# Side-chain changes in a minibinder against a Phnomibacter nucleotidyltransferase

The binder covered a surface of a Phnomibacter nucleotidyltransferase where aromatic and aliphatic side chains on helices met acidic residues on strands and loops. It was a 69-residue minibinder that presented two helices to this surface. All structures and binding effects here were computed from modelled interfaces, not measured.

Target sequence: MHPIIDNNKKAIIELCKQHGIASLCVFGSVLRNDFGPESDVDFLVSYVPDQSQLEKFDAFLSLKNNLEHLLKRDVDLLDAESIDNKYLRFFINQEKQLLYGEA

Starting binder: GSEEEEERAIIAFLKAFQQLQFIDQALKVAENAPDQDDPRVRSILARAKRERDYMRERLARIREAMAAA

Predicted complex (target, then binder):
């Protein structure tokens, strides 16, 4: 896995624990050889059950900002439960890797 | 552009759009909250509006790039 993830994996896991995250995967260019200095880091996230939409948004924004600070990169943070576009789902499911929680 | 460039643009659009939808859902819930004076509701409204504006801007730039191709 790319060093930006491997070198920060412990910190990423701690952020997940602090934000009510059930699972976190990386996807996209960070898993391929074309990840470069300007590439965003893409995450697929699931939240623990029984959270309100407002609680999920607080976690989303805080986690996204903290990951951007940690990784020094723009971050996309996509809620697995709310993706309804079939093309996006197919793209993500072709190549993703679990970092935290259960798949 | 190439097929790869088109795919990257489409995926960039879809990722930004999904995040905007997530933000808009939070705005809808907060705007309809029974206690508009609740500090948590007020904080979410302000932060979600800022994030929505940022994501709308990002989507507009992606749309412009796709239209120019």
């Amino acid at each position: 896995m790319h060093p930006i993830i491997d070198n920060n994996k412990k910190a990423i896991i701690e952020l997940c624990k602090q934000h009510g995250i059930a699972s976190l995967c990386v996807f996209g260019s960070v898993l391929r050889n074309d990840f470069g200095p300007e590439s965003d880091v893409d995450f697929l996230v699931s939240y623990v059950p029984d959270q309100s939409q407002l609680e999920k948004f607080d976690a989303f924004l805080s986690l996204k900002n903290n990951l951007e600070h940690l990784l020094k990169r723009d971050v996309d943070l996509l809620d697995a439960e709310s993706i309804d576009n079939k093309y996006l789902r197919f793209f993500i499911n072709q190549e993703k890797q679990l970092l935290y929680g259960e798949a | 552009g190439s097929e790869e460039e088109e795919e990257r643009a489409i995926i960039a659009f879809l990722k930004a759009f999904q995040q905007l939808q997530f933000i808009d859902q939070a705005l809808k819930v907060a705007e309809n909250a029974p206690d508009q004076d609740d500090p948590r509701v007020r904080s979410i409204l302000a932060r979600a509006k800022r994030e929505r504006d940022y994501m709308r801007e990002r989507l507009a730039r992606i749309r412009e790039a796709m239209a120019a191709a």

Each mutant was made from, and compared with, the baseline: the best design up to that point, initially the starting binder. All changes were in the binder.

## Ile10→Gly + Ile23→Gln

In helix 1, Ile10 rested on target Tyr87 and Ile23 on target Phe57. The changes were predicted to make the binder much less sticky. Gln23 still reached Phe57, but Gly10 had no lasting contact. Lost hydrophobic surface and glycine's tendency to loosen helices may both have contributed.

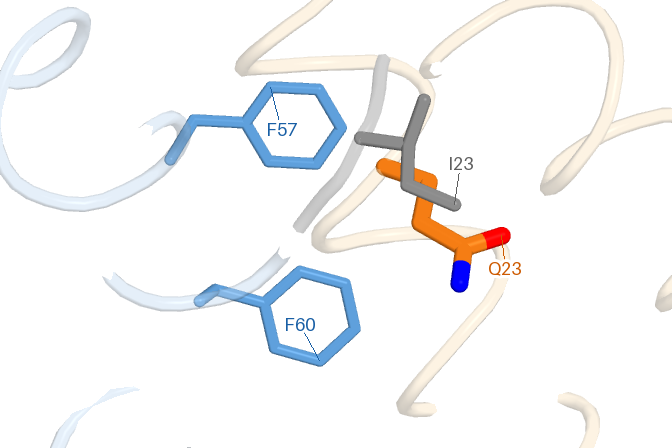
Ile23→Gln beside target Phe57 and Phe60, with the old side chain gray, the new one orange and target residues blue. The close-ups each come from a single predicted structure, whose polar contacts are dashed; the text counts only contacts that most of the models share.

## Lys15→Phe + Arg47→Ile

Lys15 in helix 1 formed salt bridges with target Asp42 and Asp76, as Arg47 in helix 2 did with target Asp58. The computed verdict on binding was much worse. The replacements kept hydrophobic contacts, but neither could pair with an aspartate, which probably explained the loss.

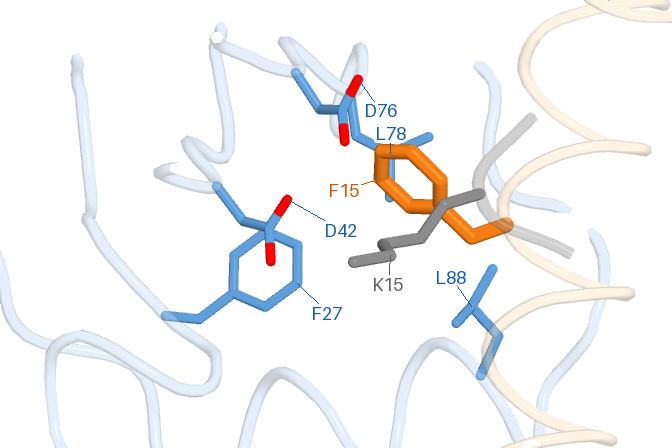
Lys15→Phe among target Phe27, Asp42, Asp76 and Leu78.

## Gln19→Val + Phe22→Glu + Gln25→Arg

Along helix 1, Gln19 hydrogen-bonded to target Asp76 and the Leu77 backbone, Phe22 nestled among target Tyr47, Phe57 and Phe60, and Gln25 touched target Gln53. The combination was strongly unfavorable for predicted binding. Glu22 and Arg25 found polar partners, including target Ser82 and Asp84 respectively, but these apparently could not replace the aromatic packing and Gln19's hydrogen bonds.

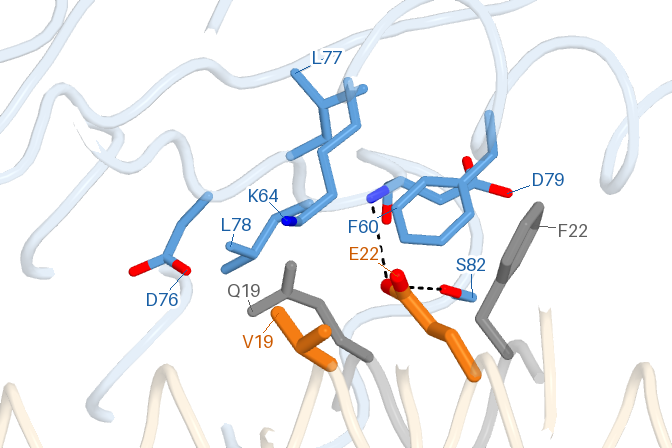
Phe22→Glu and Gln19→Val near target Phe60, Asp76, Asp79 and Ser82.

## Ile11→Val + Ile44→Gln + Arg58→Gln

Ile11 in helix 1 touched target Tyr87 and Phe91. In helix 2, Ile44 lay against target Leu54, Phe57 and Asp58, and Arg58 paired with target Asp40 and Asp76. The modelled binder became far less sticky. Val11 kept only Phe91, Gln44 kept only Asp58, and Gln58 disengaged, suggesting costs in both packing and charge pairing.

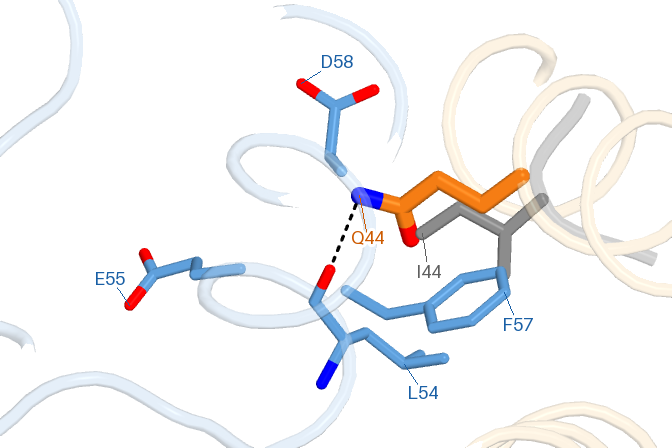
Ile44→Gln beside target Leu54, Phe57 and Asp58.

## Phe22→Trp + Ala26→Ile + Ala48→Trp

Phe22, Ala26 and, from helix 2, Ala48 all met target Phe57. Predicted binding worsened sharply. Trp48 reached target Phe57, Phe60 and Leu61, while Trp22 lost target Tyr47, Lys56 and Phe57. Three larger side chains may have crowded this patch.

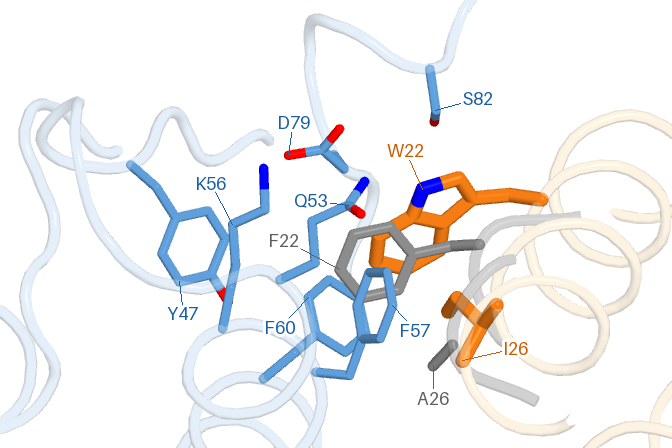
Phe22→Trp and Ala26→Ile near target Tyr47, Phe57 and Phe60.

## Leu14→Ala + Gln19→Arg + Glu51→Arg

Leu14 in helix 1 touched target Asn85 and Leu88, Gln19 bonded to target Asp76, and Glu51 in helix 2 paired with target Lys64. The set was highly unfavorable for computed binding. Arg19 gained a salt bridge to Asp76, but binder Lys15 lost its own. Ala14 gave up Asn85, and Arg51 put a positive charge beside Lys64, probably adding repulsion.

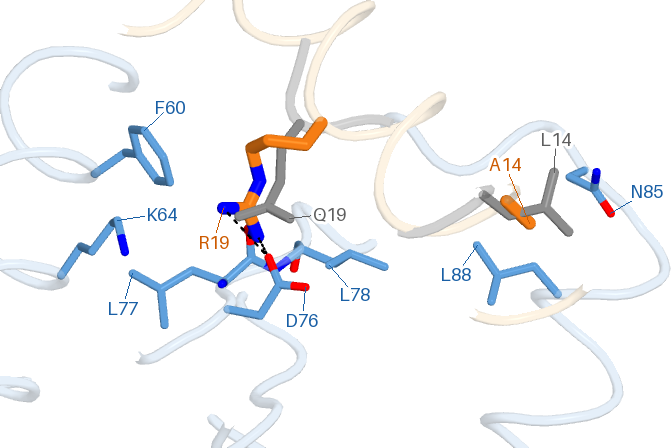
Gln19→Arg and Leu14→Ala near target Asp76, Asn85 and Leu88.

## Val29→Ile + Ile44→Val

Val29 in helix 1 touched target Gln53 and Leu54, and Ile44 met target Leu54, Phe57 and Asp58. The pair was predicted to make the binder stickier. Ile29 picked up Phe57 as Val44 released it, so the hydrophobic bulk may have been better distributed. Both changes entered the baseline.

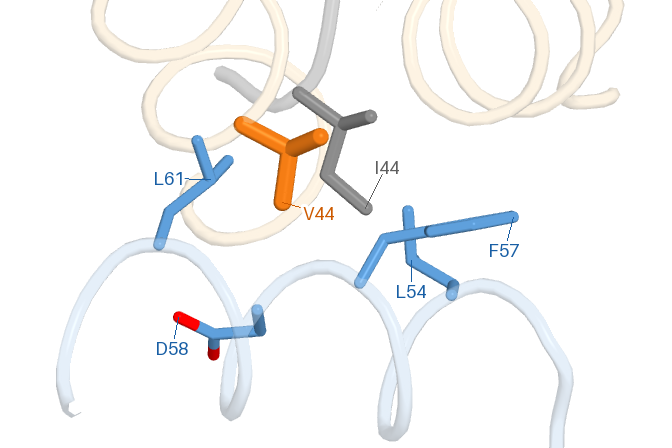
Ile44→Val beside target Leu54, Phe57, Asp58 and Leu61.

## Gln19→Arg + Ala26→Leu + Ala48→Trp

Gln19 bonded to target Asp76 and Leu77, Ala26 touched target Phe57, and Ala48 now only grazed target Leu61. The predicted verdict on binding was much worse. The binder could not be placed reliably, so crowding by the larger residues remained a guess.

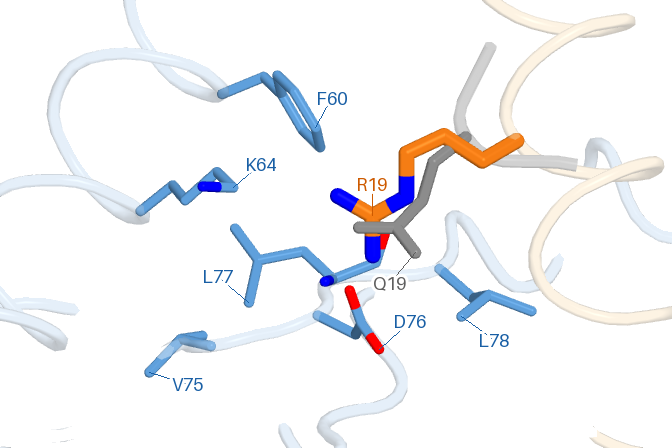
Gln19→Arg with target Phe60, Lys64, Asp76 and Leu77.

## Glu7→Asp + Lys15→Arg

Glu7 in helix 1 hydrogen-bonded to target Tyr87, while Lys15 fitted against target Phe27, Asp42, Asp76 and Leu78. The pair was strongly unfavorable for modelled binding. The hydrogen bond and salt bridges survived, but Arg15 packed only against Phe27, hinting that shape mattered as well as charge.

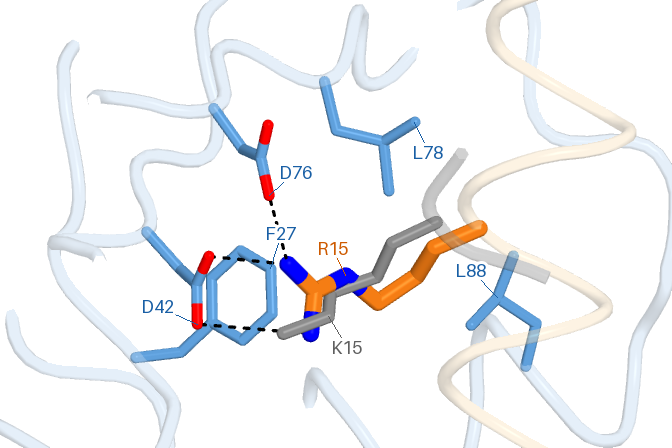
Lys15→Arg among target Phe27, Asp42, Asp76 and Leu78.

## Ile11→Lys + Arg47→Phe + Tyr54→Thr

Ile11 lay on target Tyr87 and Phe91, Arg47 paired with target Asp58, and Tyr54 in helix 2 hydrogen-bonded to target Asp74. The mutant was expected to be far less sticky. No dependable binding geometry emerged, though a charge in the aromatic patch and the removal of a salt bridge were plausible causes.

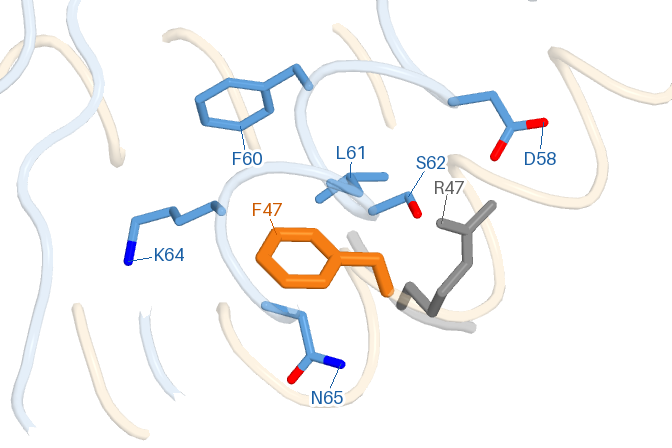
Arg47→Phe, overlaid on the baseline pose, near target Asp58, Leu61 and Lys64.

## Ile11→Val + Arg47→Val + Arg58→Tyr

Ile11 touched target Tyr87 and Phe91, Arg47 paired with target Asp58, and Arg58 with target Asp40 and Asp76. Computed binding worsened greatly. Val11 lost Tyr87 and Tyr58 found no stable partner. Val47 lay against target Phe57 and Leu61, apparently too little to offset the missing salt bridges.

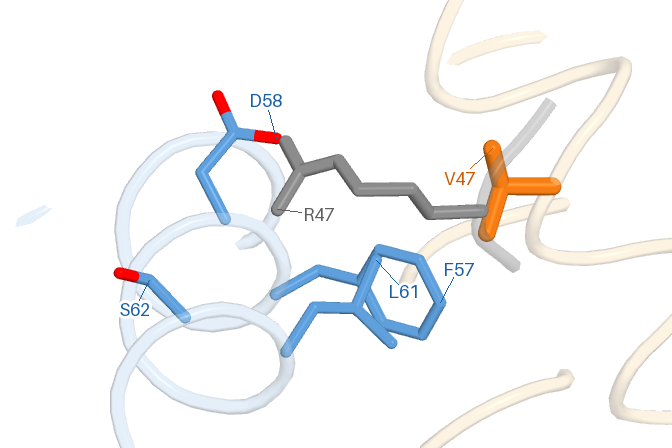
Arg47→Val beside target Phe57, Asp58 and Leu61.

## Arg8→Val + Val41→Phe

Arg8 in helix 1 only brushed target Asp34, as Val41 in helix 2 did target Leu54. The pair was very unfavorable for predicted binding. Val8 made no lasting contact, and Phe41 settled on Leu54 while binder Ile29 lost it. These modest shifts did not explain so large a drop.

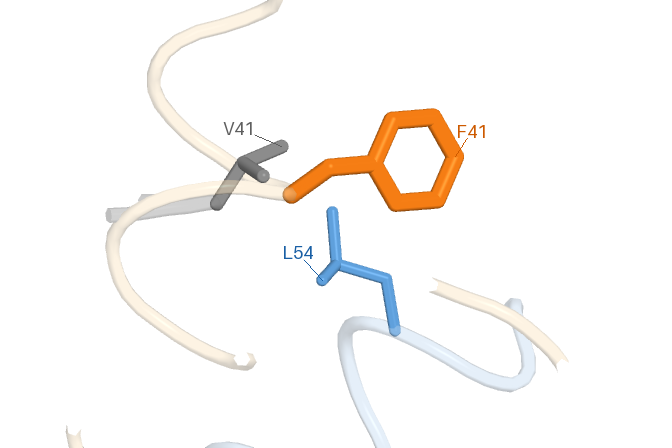
Val41→Phe beside target Leu54.

## Glu7→Leu + Val41→Met + Val44→Ile

Glu7 bonded to target Tyr87, Val41 grazed target Leu54, and Val44 touched target Leu54 and Asp58. The changes left the modelled binder much less sticky. Met41 met Leu54 and Ile44 regained target Phe57, but binder positions 7, 10 and 11 all lost Tyr87, which may have loosened that end of helix 1.

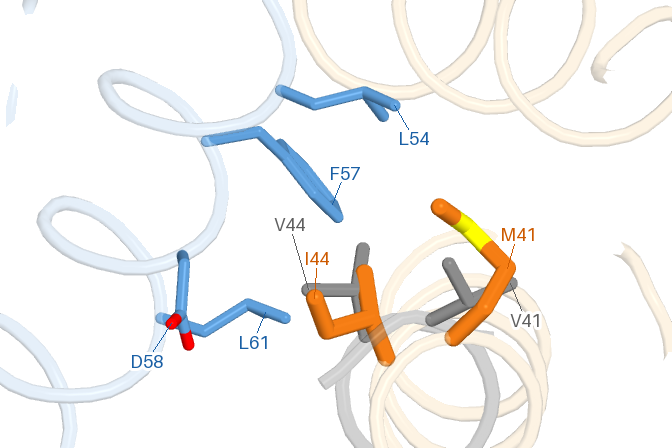
Val44→Ile and Val41→Met near target Leu54, Phe57 and Asp58.

## Leu14→Met + Lys15→Gln + Phe22→Ser

Leu14 touched target Asn85 and Leu88, Lys15 paired with target Asp42 and Asp76, and Phe22 lay against target Phe57 and Phe60. The computed verdict was far worse binding. The binder's placement was uncertain, but removing a paired charge and an aromatic anchor together was a likely cause.

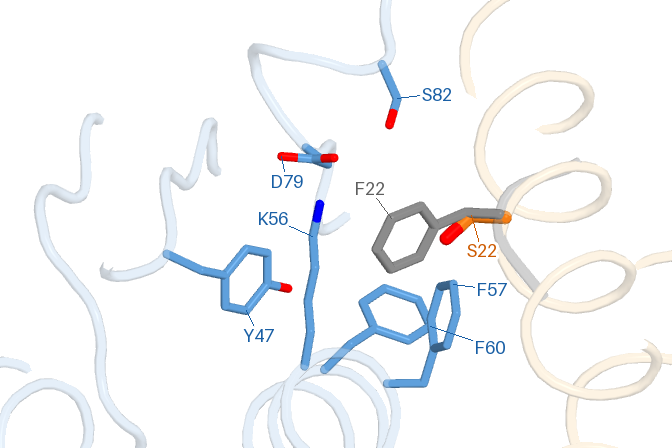
Phe22→Ser, overlaid on the baseline pose, near target Lys56, Phe57 and Phe60.

## Lys15→Arg + Arg47→Tyr

Lys15 bridged target Asp42 and Asp76, and Arg47 paired with target Asp58. The changes were strongly unfavorable for predicted binding. Arg15 again kept its salt bridges with reduced packing. Tyr47 lay along target Phe60, Leu61 and Lys64, probably a poor exchange for the charge pair.

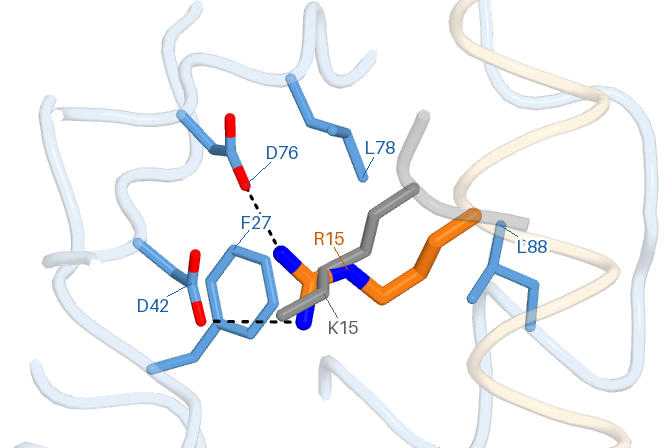
Lys15→Arg near target Phe27, Asp42, Asp76 and Leu88.

## Ile23→Ala + Ala26→Glu + Arg47→Met

Ile23 touched target Phe60, Ala26 target Phe57, and Arg47 target Asp58 and Leu61. The binder was predicted to become far less sticky. It adopted a different pose in which none of the new residues held a contact. Less hydrophobic bulk and a charge facing Phe57 may have disfavored the original arrangement.

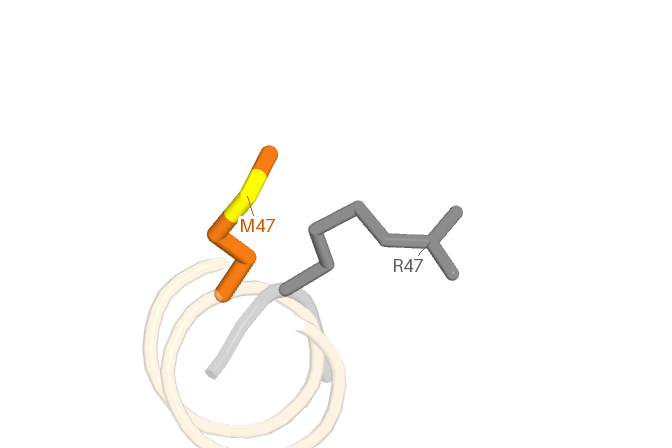
Arg47→Met, with the baseline binder overlaid on the new pose and no target residue near enough to draw.

## Gln19→Arg + Val44→Met

Gln19 hydrogen-bonded to target Asp76 and the Leu77 backbone, and Val44 touched target Leu54 and Asp58. Modelled binding worsened steeply. Met44 added target Phe57. Arg19 paired with Asp76, but lost the backbone bond and approached the positive target Lys64, which may have outweighed the gains.

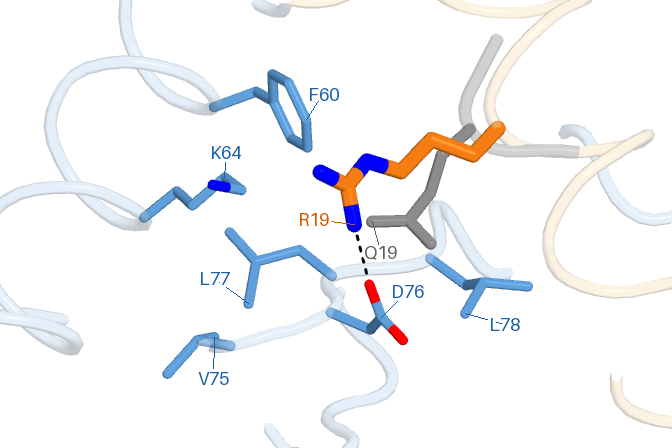
Gln19→Arg near target Phe60, Lys64, Asp76 and Leu77.

## Phe22→Tyr + Ala48→Gly + Tyr54→Arg

Phe22 touched target Lys56, Phe57, Phe60 and Asp79, Ala48 grazed target Leu61, and Tyr54 bonded to target Asp74. The combination was favorable for predicted binding. Tyr22 kept Phe57 and Phe60, Gly48 made only glancing contact, and Arg54 formed salt bridges with target Glu68 and Asp74 despite nearby target Lys64. Binder Ile23, Leu27 and Val44 also gained Phe57. The charge pairs and repacking may both have helped, and all three changes entered the baseline.

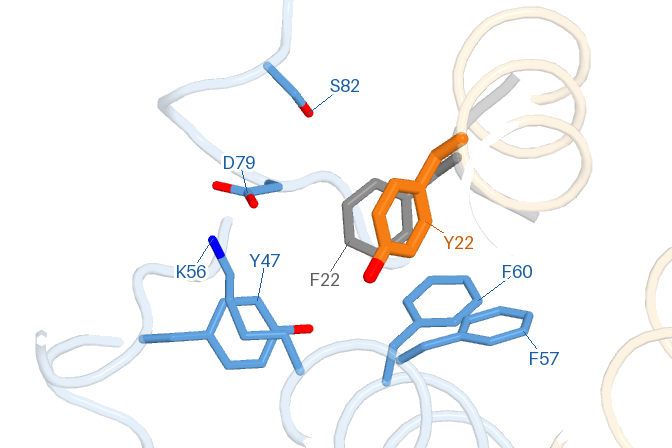
Phe22→Tyr among target Tyr47, Lys56, Phe57 and Phe60.

## The resulting design

The best design overall carried Val29→Ile + Ile44→Val + Phe22→Tyr + Ala48→Gly + Tyr54→Arg. It was predicted to bind better than the starting binder, with a confidently modelled interface.

Final binder: GSEEEEERAIIAFLKAFQQLQYIDQALKIAENAPDQDDPRVRSVLARGKRERDRMRERLARIREAMAAA

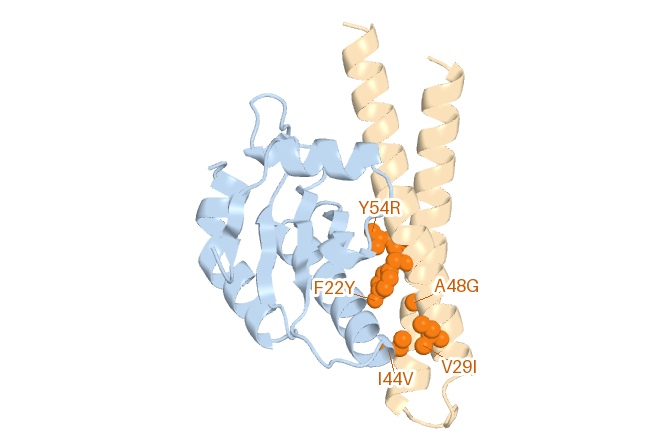
The final complex, with the target pale blue, the binder pale orange and side chains that differ from the start as orange spheres.

## What the predictions favored

Because changes always came in groups, the preferences at single positions were inferred. On binder helix 1, the predictions favored Glu7 and hydrophobic residues at 10, 11 and 14 against target Tyr87, Leu88 and Phe91. Lysine at 15 suited target Asp42 and Asp76, and glutamine at 19 suited the target's Leu77 backbone. Around target Leu54, Phe57 and Phe60, the better designs had phenylalanine or tyrosine at 22, aliphatic residues at 23, 29 and 44, and small ones at 26 and 48.

On helix 2, they favored complementary charges: arginines at 47, 54 and 58 facing target carboxylates, and Glu51 facing target Lys64. The combinations to avoid were those that removed these salt bridges, put arginine at 15 or 19, added bulk at 26, 41 or 48, or brought charge onto the aromatic patches.